The starting design is a 117-residue nanobody (VHH) against the ribosome assembly RNA-binding protein YhbY from Legionellales. Every structure and outcome described here is a computed prediction, not a measurement.

Target sequence: MNKEQLLQLKKNAHHLKPVILIGQKGLSDAVMNETDVALNAHECIKVKVSGCERDERPMIINTLCESLNATLIDTIGHIAVIYRKNDKKSR

Starting nanobody: EVQLVESGGGLVQTGGSLRLSCTASGSLLSFDSLGWYRQVPGTQYELVAGIMRFGRLIYEDSVKGRFTISRDNAKNTLYLQMNSLKPEDTGMYYCAGLRPGLPSSSWGQGTQVTVSS

Folding the sequences together gives this model.
């Protein structure tokens, strides 16, 4: 992803509401599946991480992105903006 | 619950090196990701280096080229090789791992690293 594309995604992300909420159980199978579905539907989504005793958020978000082949676009407080292009348009 | 224990911290001069170790009481493969955090008292924890589930390495910008994270799955041990140390690297260093469930993270007790000028 080039820098121009990144800046455009950051600009558009300001209007998004959190779609995925990650709580005390972390990256459960349910969270992983829900995030995958949201990325397929919206490509760019907000993820809010709560319930951390220490600041595990960076490791949580990077793990999520690696697992789902998504790109971290921005981090604003407890909110991460992640992106995955949906190239599967067969219908 | 898998426990994590850090060792290898100490007092070192600027430009020196330290190797931190983090030994798990069980398999490191039970974690989705592993990492080293550091904290200067009164500040937030900072992720210094991480190994993600499928091997992607992450480094904070200020340590790139100087620190190397690695693991030995046979010994259930995570390492942080710290070279060219600077006074700003001073802090308490914690080994941490993520996995699903409660608790969703495991943290060690920390090992102190102090870099003198």
């Amino acid at each position: 992803m080039n820098k121009e594309q990144l800046l455009q995604l950051k600009k558009n992300a300001h209007h998004l509401k959190p779609v995925i909420l990650i709580g005390q159980k972390g990256l459960s199978d349910a969270v992983m599946n829900e995030t995958d579905v949201a990325l397929n539907a919206h490509e760019c989504i907000k993820v809010k991480v709560s319930g951390c005793e220490r600041d595990e958020r960076p490791m949580i978000i990077n793990t999520l992105c690696e697992s789902l082949n998504a790109t971290l676009i921005d981090t604003i407080g407890h909110i991460a903006v992640i992106y995955r292009k949906n190239d599967k348009k067969s219908r | 619950e898998v426990q994590l224990v850090e060792s290898g911290g100490g007092l070192v001069q600027t430009g020196g090196s330290l190797r931190l170790s983090c030994t798990a009481s069980g398999s490191l493969l039970s974690f989705d990701s592993l990492g080293w955090y550091r904290q200067v008292p009164g500040t937030q924890y900072e992720l210094v280096a991480g190994i993600m589930r499928f091997g992607r390495l992450i480094y904070e910008d200020s340590v790139k080229g100087r620190f190397t994270i690695s693991r030995d799955n046979a010994k259930n041990t995570l390492y942080l090789q710290m070279n060219s140390l600077k006074p700003e690297d001073t802090g308490m260093y914690y080994c941490a791992g993520l996995r699903p469930g409660l608790p969703s993270s495991s943290w060690g007790q920390g090992t102190q690293v102090t870099v003198s000028s």

Residues are numbered sequentially along each chain, not by an antibody scheme. The nanobody sits across a helical stretch of the target, where the backbone of CDR2 residues 53 to 56 hydrogen-bonds to target Glu66. Framework residues Tyr37, Tyr45, Leu47 and Trp107 cover the region from target Arg54 to Met59, and CDR3 reaches a target loop at Gln24 and Lys25. Each variant is built on, and compared with, the best design so far, called the template.

## Variant 1: M52Y

Binder Met52, in CDR2, rests against target Asn62, Thr63 and Glu66. With tyrosine there, the variant ranks lower. No reliable pose emerges, so the cause is unclear.

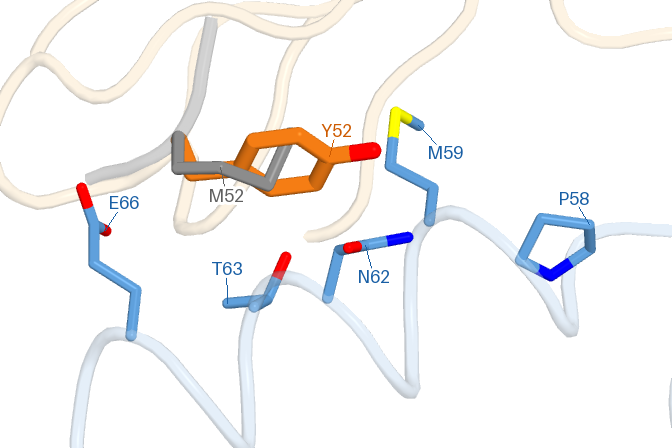
M52Y laid onto the template's pose near target Asn62, Thr63 and Glu66, with the old side chain gray, the new one orange and target residues blue. These views use one predicted model apiece and draw its polar contacts as dashes; the text counts only contacts that most of the models share.

## Variant 2: R56Y

R56Y replaces a CDR2 arginine whose backbone hydrogen-bonds to target Glu66. The variant ranks lower and cannot be placed with confidence. Arginine's positive charge may be useful near that glutamate.

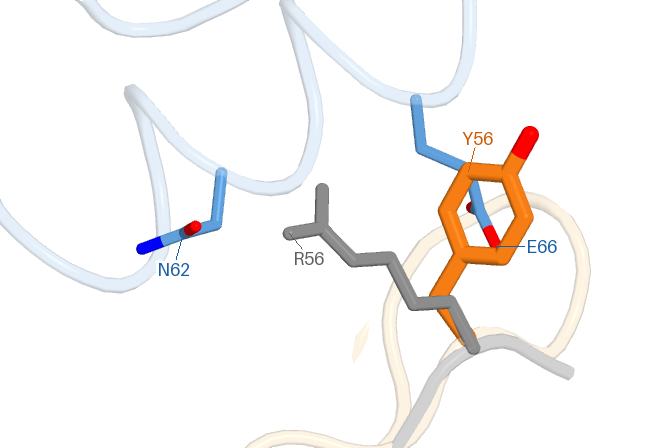
R56Y laid onto the template's pose, with target Asn62 and Glu66.

## Variant 3: I58D

Binder Ile58 lies against target Asn62. Aspartate in its place ranks lower, and the modelled complex is uncertain. A short, charged side chain probably makes a poor packing surface here.

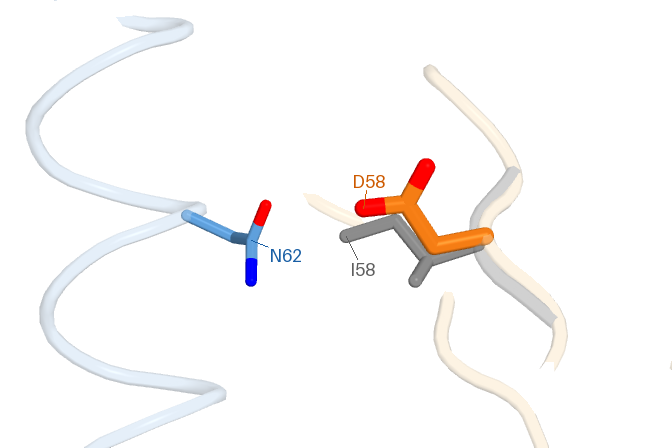
I58D overlaid on the template's pose beside target Asn62.

## Variant 4: S33T and I58T

Threonine replaces both binder Ser33, which hydrogen-bonds to target Thr63, and binder Ile58, which touches target Asn62. The pair ranks lower. There is no dependable pose to show which substitution is responsible.

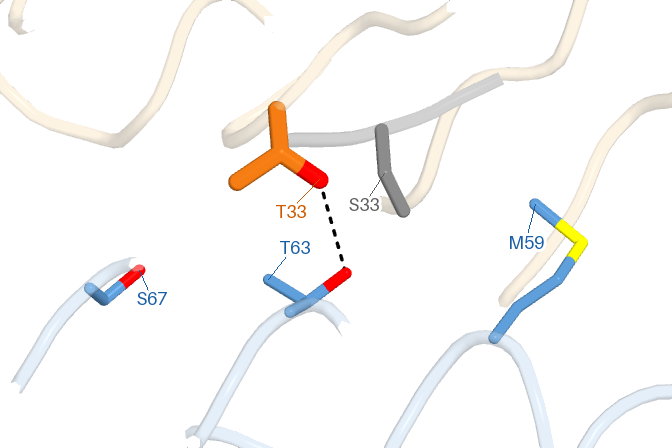
S33T with target Met59, Thr63 and Ser67.

## Variant 5: L102E

In CDR3, Leu102 leans on target Gln24 and Lys25. L102E ranks lower and yields no trustworthy pose. Although glutamate could in principle pair with the lysine, nonpolar contact may matter more here.

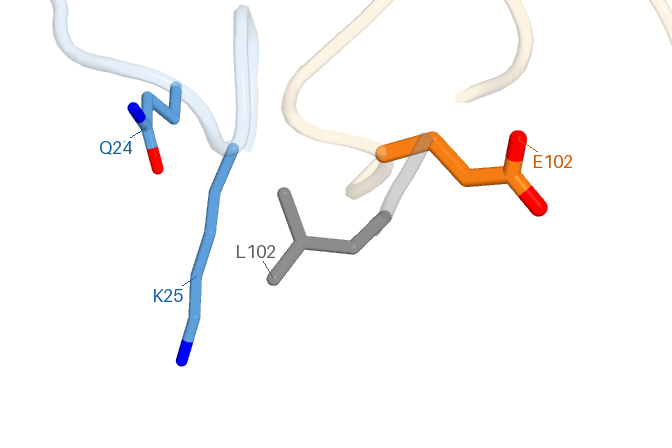
L102E overlaid on the template's pose, with target Gln24 and Lys25.

## Variant 6: M52F

Phenylalanine replaces binder Met52 against target Asn62, Thr63 and Glu66. The variant ranks about level, so the starting design remains the template. The ring keeps those contacts and adds target Met59, while binder Tyr37 loses its hydrogen bond to the target Asp55 backbone. Gain and loss may cancel. Since tyrosine fares worse, its hydroxyl may be what this site tolerates poorly.

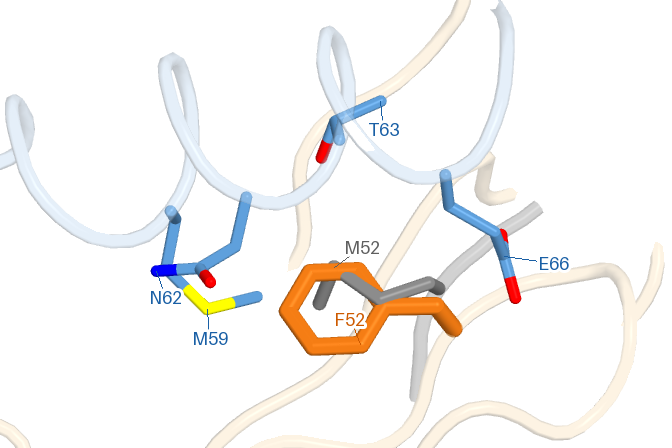
M52F with target Met59, Asn62, Thr63 and Glu66.

## Variant 7: P103L and S105F

Both substitutions fall in CDR3, where Pro103 has no consistent target contact and Ser105 hydrogen-bonds to target Glu56. This variant ranks higher and becomes the template.

The pose shifts. Binder Leu103 now meets target Ile22, Gly26, Cys52 and Ile60, and binder Phe105 covers target Glu56, Met59 and Ile60. Burying this largely nonpolar patch probably outweighs the lost serine hydrogen bond, though neither substitution can be credited alone.

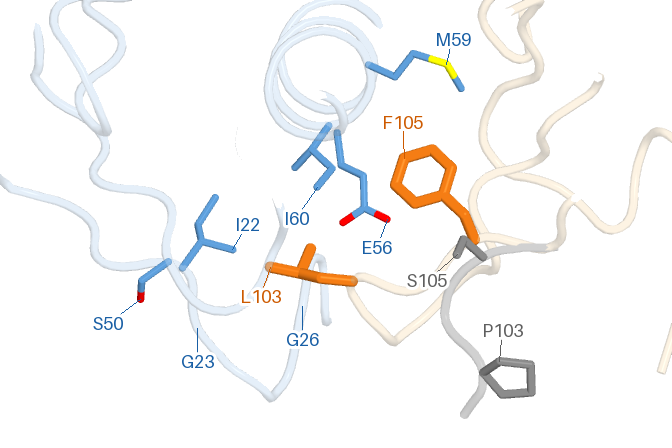
P103L and S105F near target Ile22, Gly26, Glu56, Met59 and Ile60, with the old binder laid onto the new pose.

## Variant 8: M52F and P100I

M52F, at the contact with target Asn62, Thr63 and Glu66, is paired with a change to CDR3 Pro100, which has no stable partner. Together they rank lower. Binder Phe52 keeps the methionine's contacts, while binder Ile100 makes a main-chain hydrogen bond with target Leu27 and touches target Leu27, Thr63 and Leu64. Links to target Ala70 and Cys52 disappear, but the contacts do not clearly explain the drop.

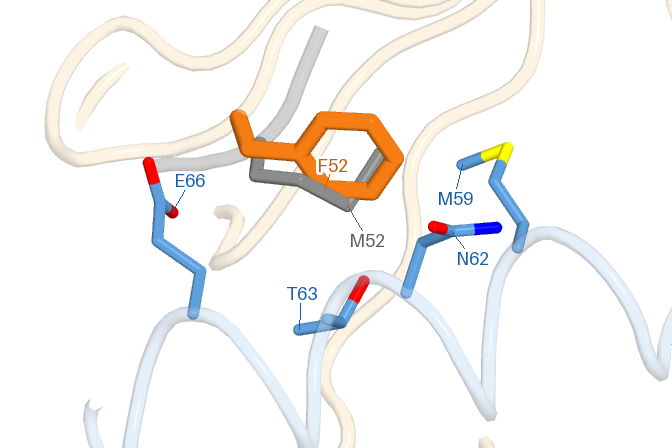
M52F beside target Met59, Asn62, Thr63 and Glu66.

## Variant 9: P100I and G101V

Here the disengaged binder Pro100 changes along with its neighbour Gly101, which only grazes target Lys25 and Gly26. The result ranks higher, and both substitutions join the template.

Binder Ile100 rests on target Leu27, and their backbones hydrogen-bond, while binder Val101 just brushes target Lys25. In CDR2, Arg53 gains contact with target Thr63, and Phe54 with target Ser67. A closer fit to the target loop is a plausible reason for the gain. Variant 8 also contains P100I, so the difference lies in adding Val101, keeping Met52, or both.

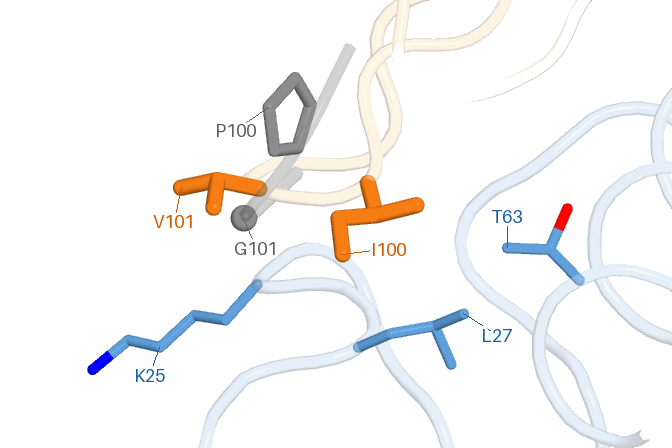
P100I and G101V with target Lys25, Leu27 and Thr63.

## Variant 10: I100H and L103E

Polar residues replace binder Ile100, which holds target Leu27, and binder Leu103, now against target Gly26 and Ile60. The variant ranks far lower. The histidine scarcely reaches target Leu27 and Asp29, and the glutamate lies against target Lys25 instead. Main-chain hydrogen bonds to target Leu27 and Lys25 are both lost. This suggests that nonpolar side chains help seat CDR3, although the two effects cannot be separated.

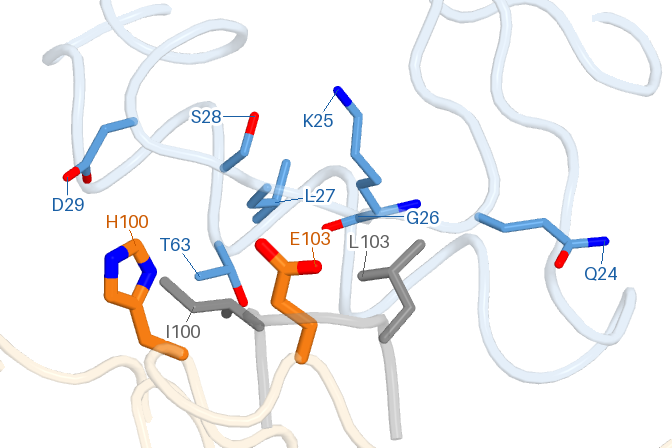
I100H and L103E along target residues Gln24 to Asp29, with target Thr63.

## Variant 11: L102P

In the current template, binder Leu102 shares a backbone hydrogen bond with target Lys25. Proline ranks higher and is carried forward. It packs against that lysine in place of the bond, while binder Leu103 gains backbone hydrogen bonds to target Gln24 and binder Val101 reaches target Leu27. Proline restricts the main chain, which may hold CDR3 in a shape that matches the target loop.

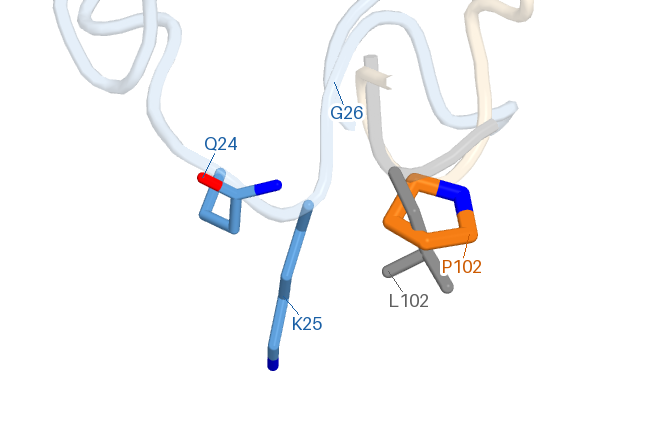
L102P with target Gln24, Lys25 and Gly26.

## Variant 12: G35T

G35T adds a side chain at binder Gly35, which makes only glancing contact with target Met59. It ranks far lower than the template. The pose moves, leaving the threonine barely in reach of target Thr63. Binder Asp32 and Tyr37 find new hydrogen bonds, but those from binder Ser33 to target Thr63 and binder Tyr37 to target Asp55 break. The template's arrangement probably has no room for a branched residue here.

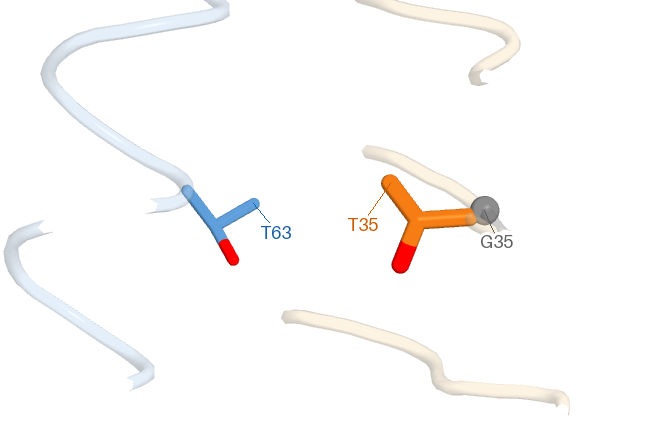
G35T near target Thr63, with the old binder laid onto the new pose.

## Variant 13: M52F and F54S

Binder Met52 now touches target Met59, Asn62 and Glu66, while binder Phe54 covers target Glu66 and Ser67 and bonds to the glutamate through its backbone. Substituting both gives a lower rank. Target Glu66 gains a hydrogen bond from binder Ser54 and a salt bridge with binder Arg56, but loses backbone bonds from binder Arg53 and Gly55. The new polar contacts apparently do not make up for the disturbed backbone grip.

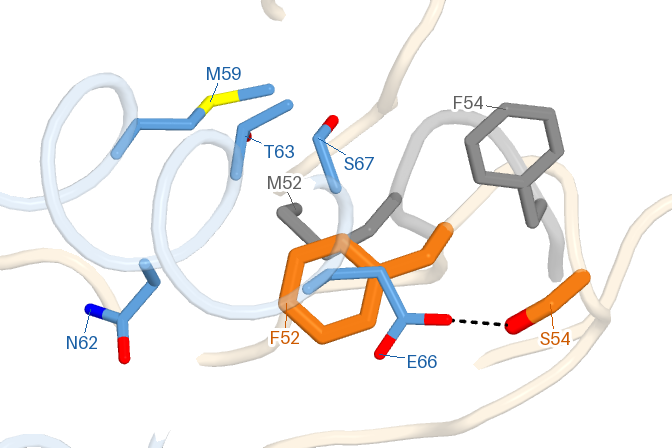
M52F and F54S with target Met59, Asn62, Thr63, Glu66 and Ser67.

## Variant 14: S33T and M52F

This variant alters binder Ser33, hydrogen-bonded to target Thr63, and binder Met52, against target Met59, Asn62 and Glu66. It ranks lower. The threonine keeps the bond and touches target Met59, while the ring meets target Asn62, Thr63 and Glu66. Binder Arg56 again forms its salt bridge, but binder Arg53 and Phe54 lose their backbone bonds to target Glu66, which may account for the decline.

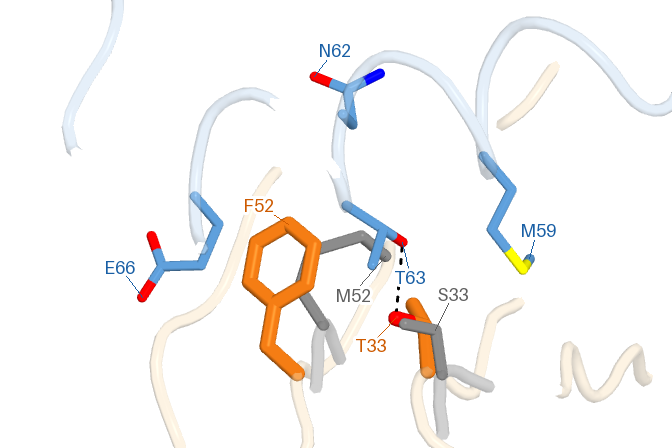
S33T and M52F with target Met59, Asn62, Thr63 and Glu66.

## Variant 15: G97A

Gly97, in CDR3, has no lasting contact with the target. Alanine leaves the rank essentially unchanged and is not adopted. It also stays clear of the target, which probably explains why the added methyl matters little.

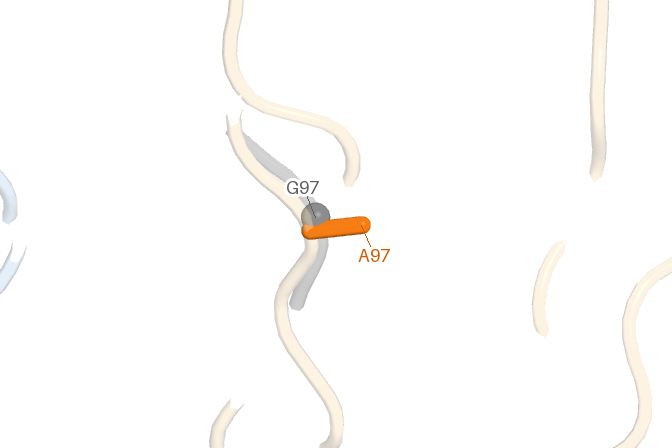
G97A, with no target residue close enough to draw.

## Variant 16: S33P and F54D

Proline replaces binder Ser33, the partner of target Thr63, and aspartate replaces binder Phe54, which lies over target Glu66 and Ser67. The combination ranks far lower, with no reliable pose. Proline lacks serine's hydroxyl, and aspartate would put a negative charge beside the target glutamate, so either could contribute.

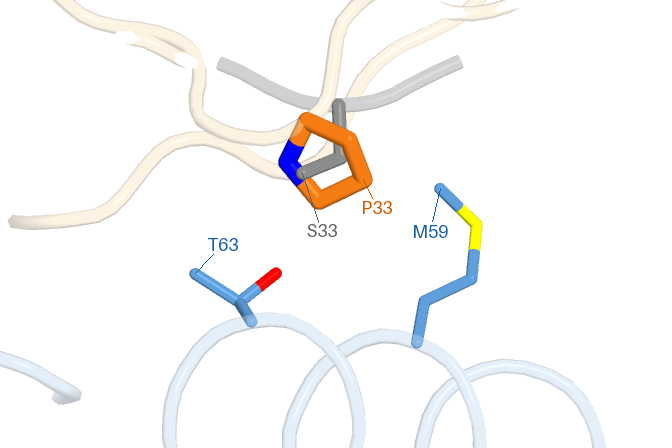
S33P with target Met59 and Thr63.

## The resulting design

The best design is variant 11, which carries P100I, G101V, L102P, P103L and S105F, all in CDR3. It ranks far higher than the starting design, and its interface is predicted with confidence.

Final sequence: EVQLVESGGGLVQTGGSLRLSCTASGSLLSFDSLGWYRQVPGTQYELVAGIMRFGRLIYEDSVKGRFTISRDNAKNTLYLQMNSLKPEDTGMYYCAGLRIVPLSFSWGQGTQVTVSS

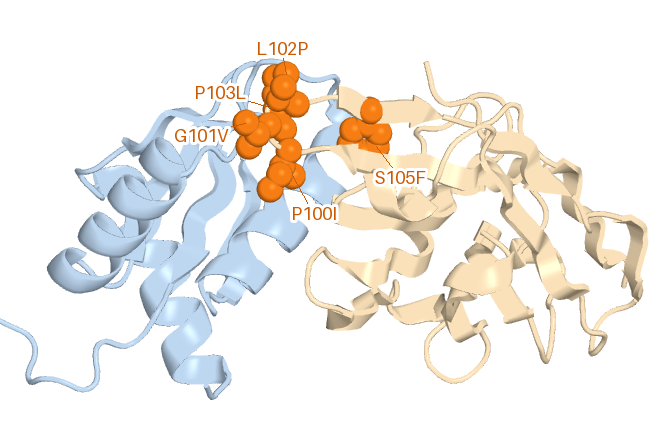
The whole final complex, with the target pale blue, the binder pale orange and side chains that differ from the start as orange spheres.

## What YhbY wants from a binder

The predictions favor a nonpolar CDR3 that follows the target loop from Gln24 to Leu27. Binder Ile100 and Leu103 pair with its backbone, with Val101 and Pro102 packing between them. Binder Leu98, Leu103 and Phe105 together cover the patch around target Met59 and Ile60. Variants that bring glutamate into this stretch rank lower.

On the helical face, the predictions favor keeping the backbone of binder residues 53 to 56 around target Glu66, supported by a flexible Met52, an aromatic Phe54, a basic Arg56 and a nonpolar Ile58. They also favor retaining the hydrogen bonds from binder Ser33, Tyr37 and Trp107 to target Thr63, Asp55 and Glu56, respectively.

Acidic substitutions in CDR2 and added bulk at binder Gly35 are expected to weaken binding. An aromatic ring at binder position 52 is at best neutral, and every variant that alters binder Ser33 ranks lower, though always alongside a second substitution.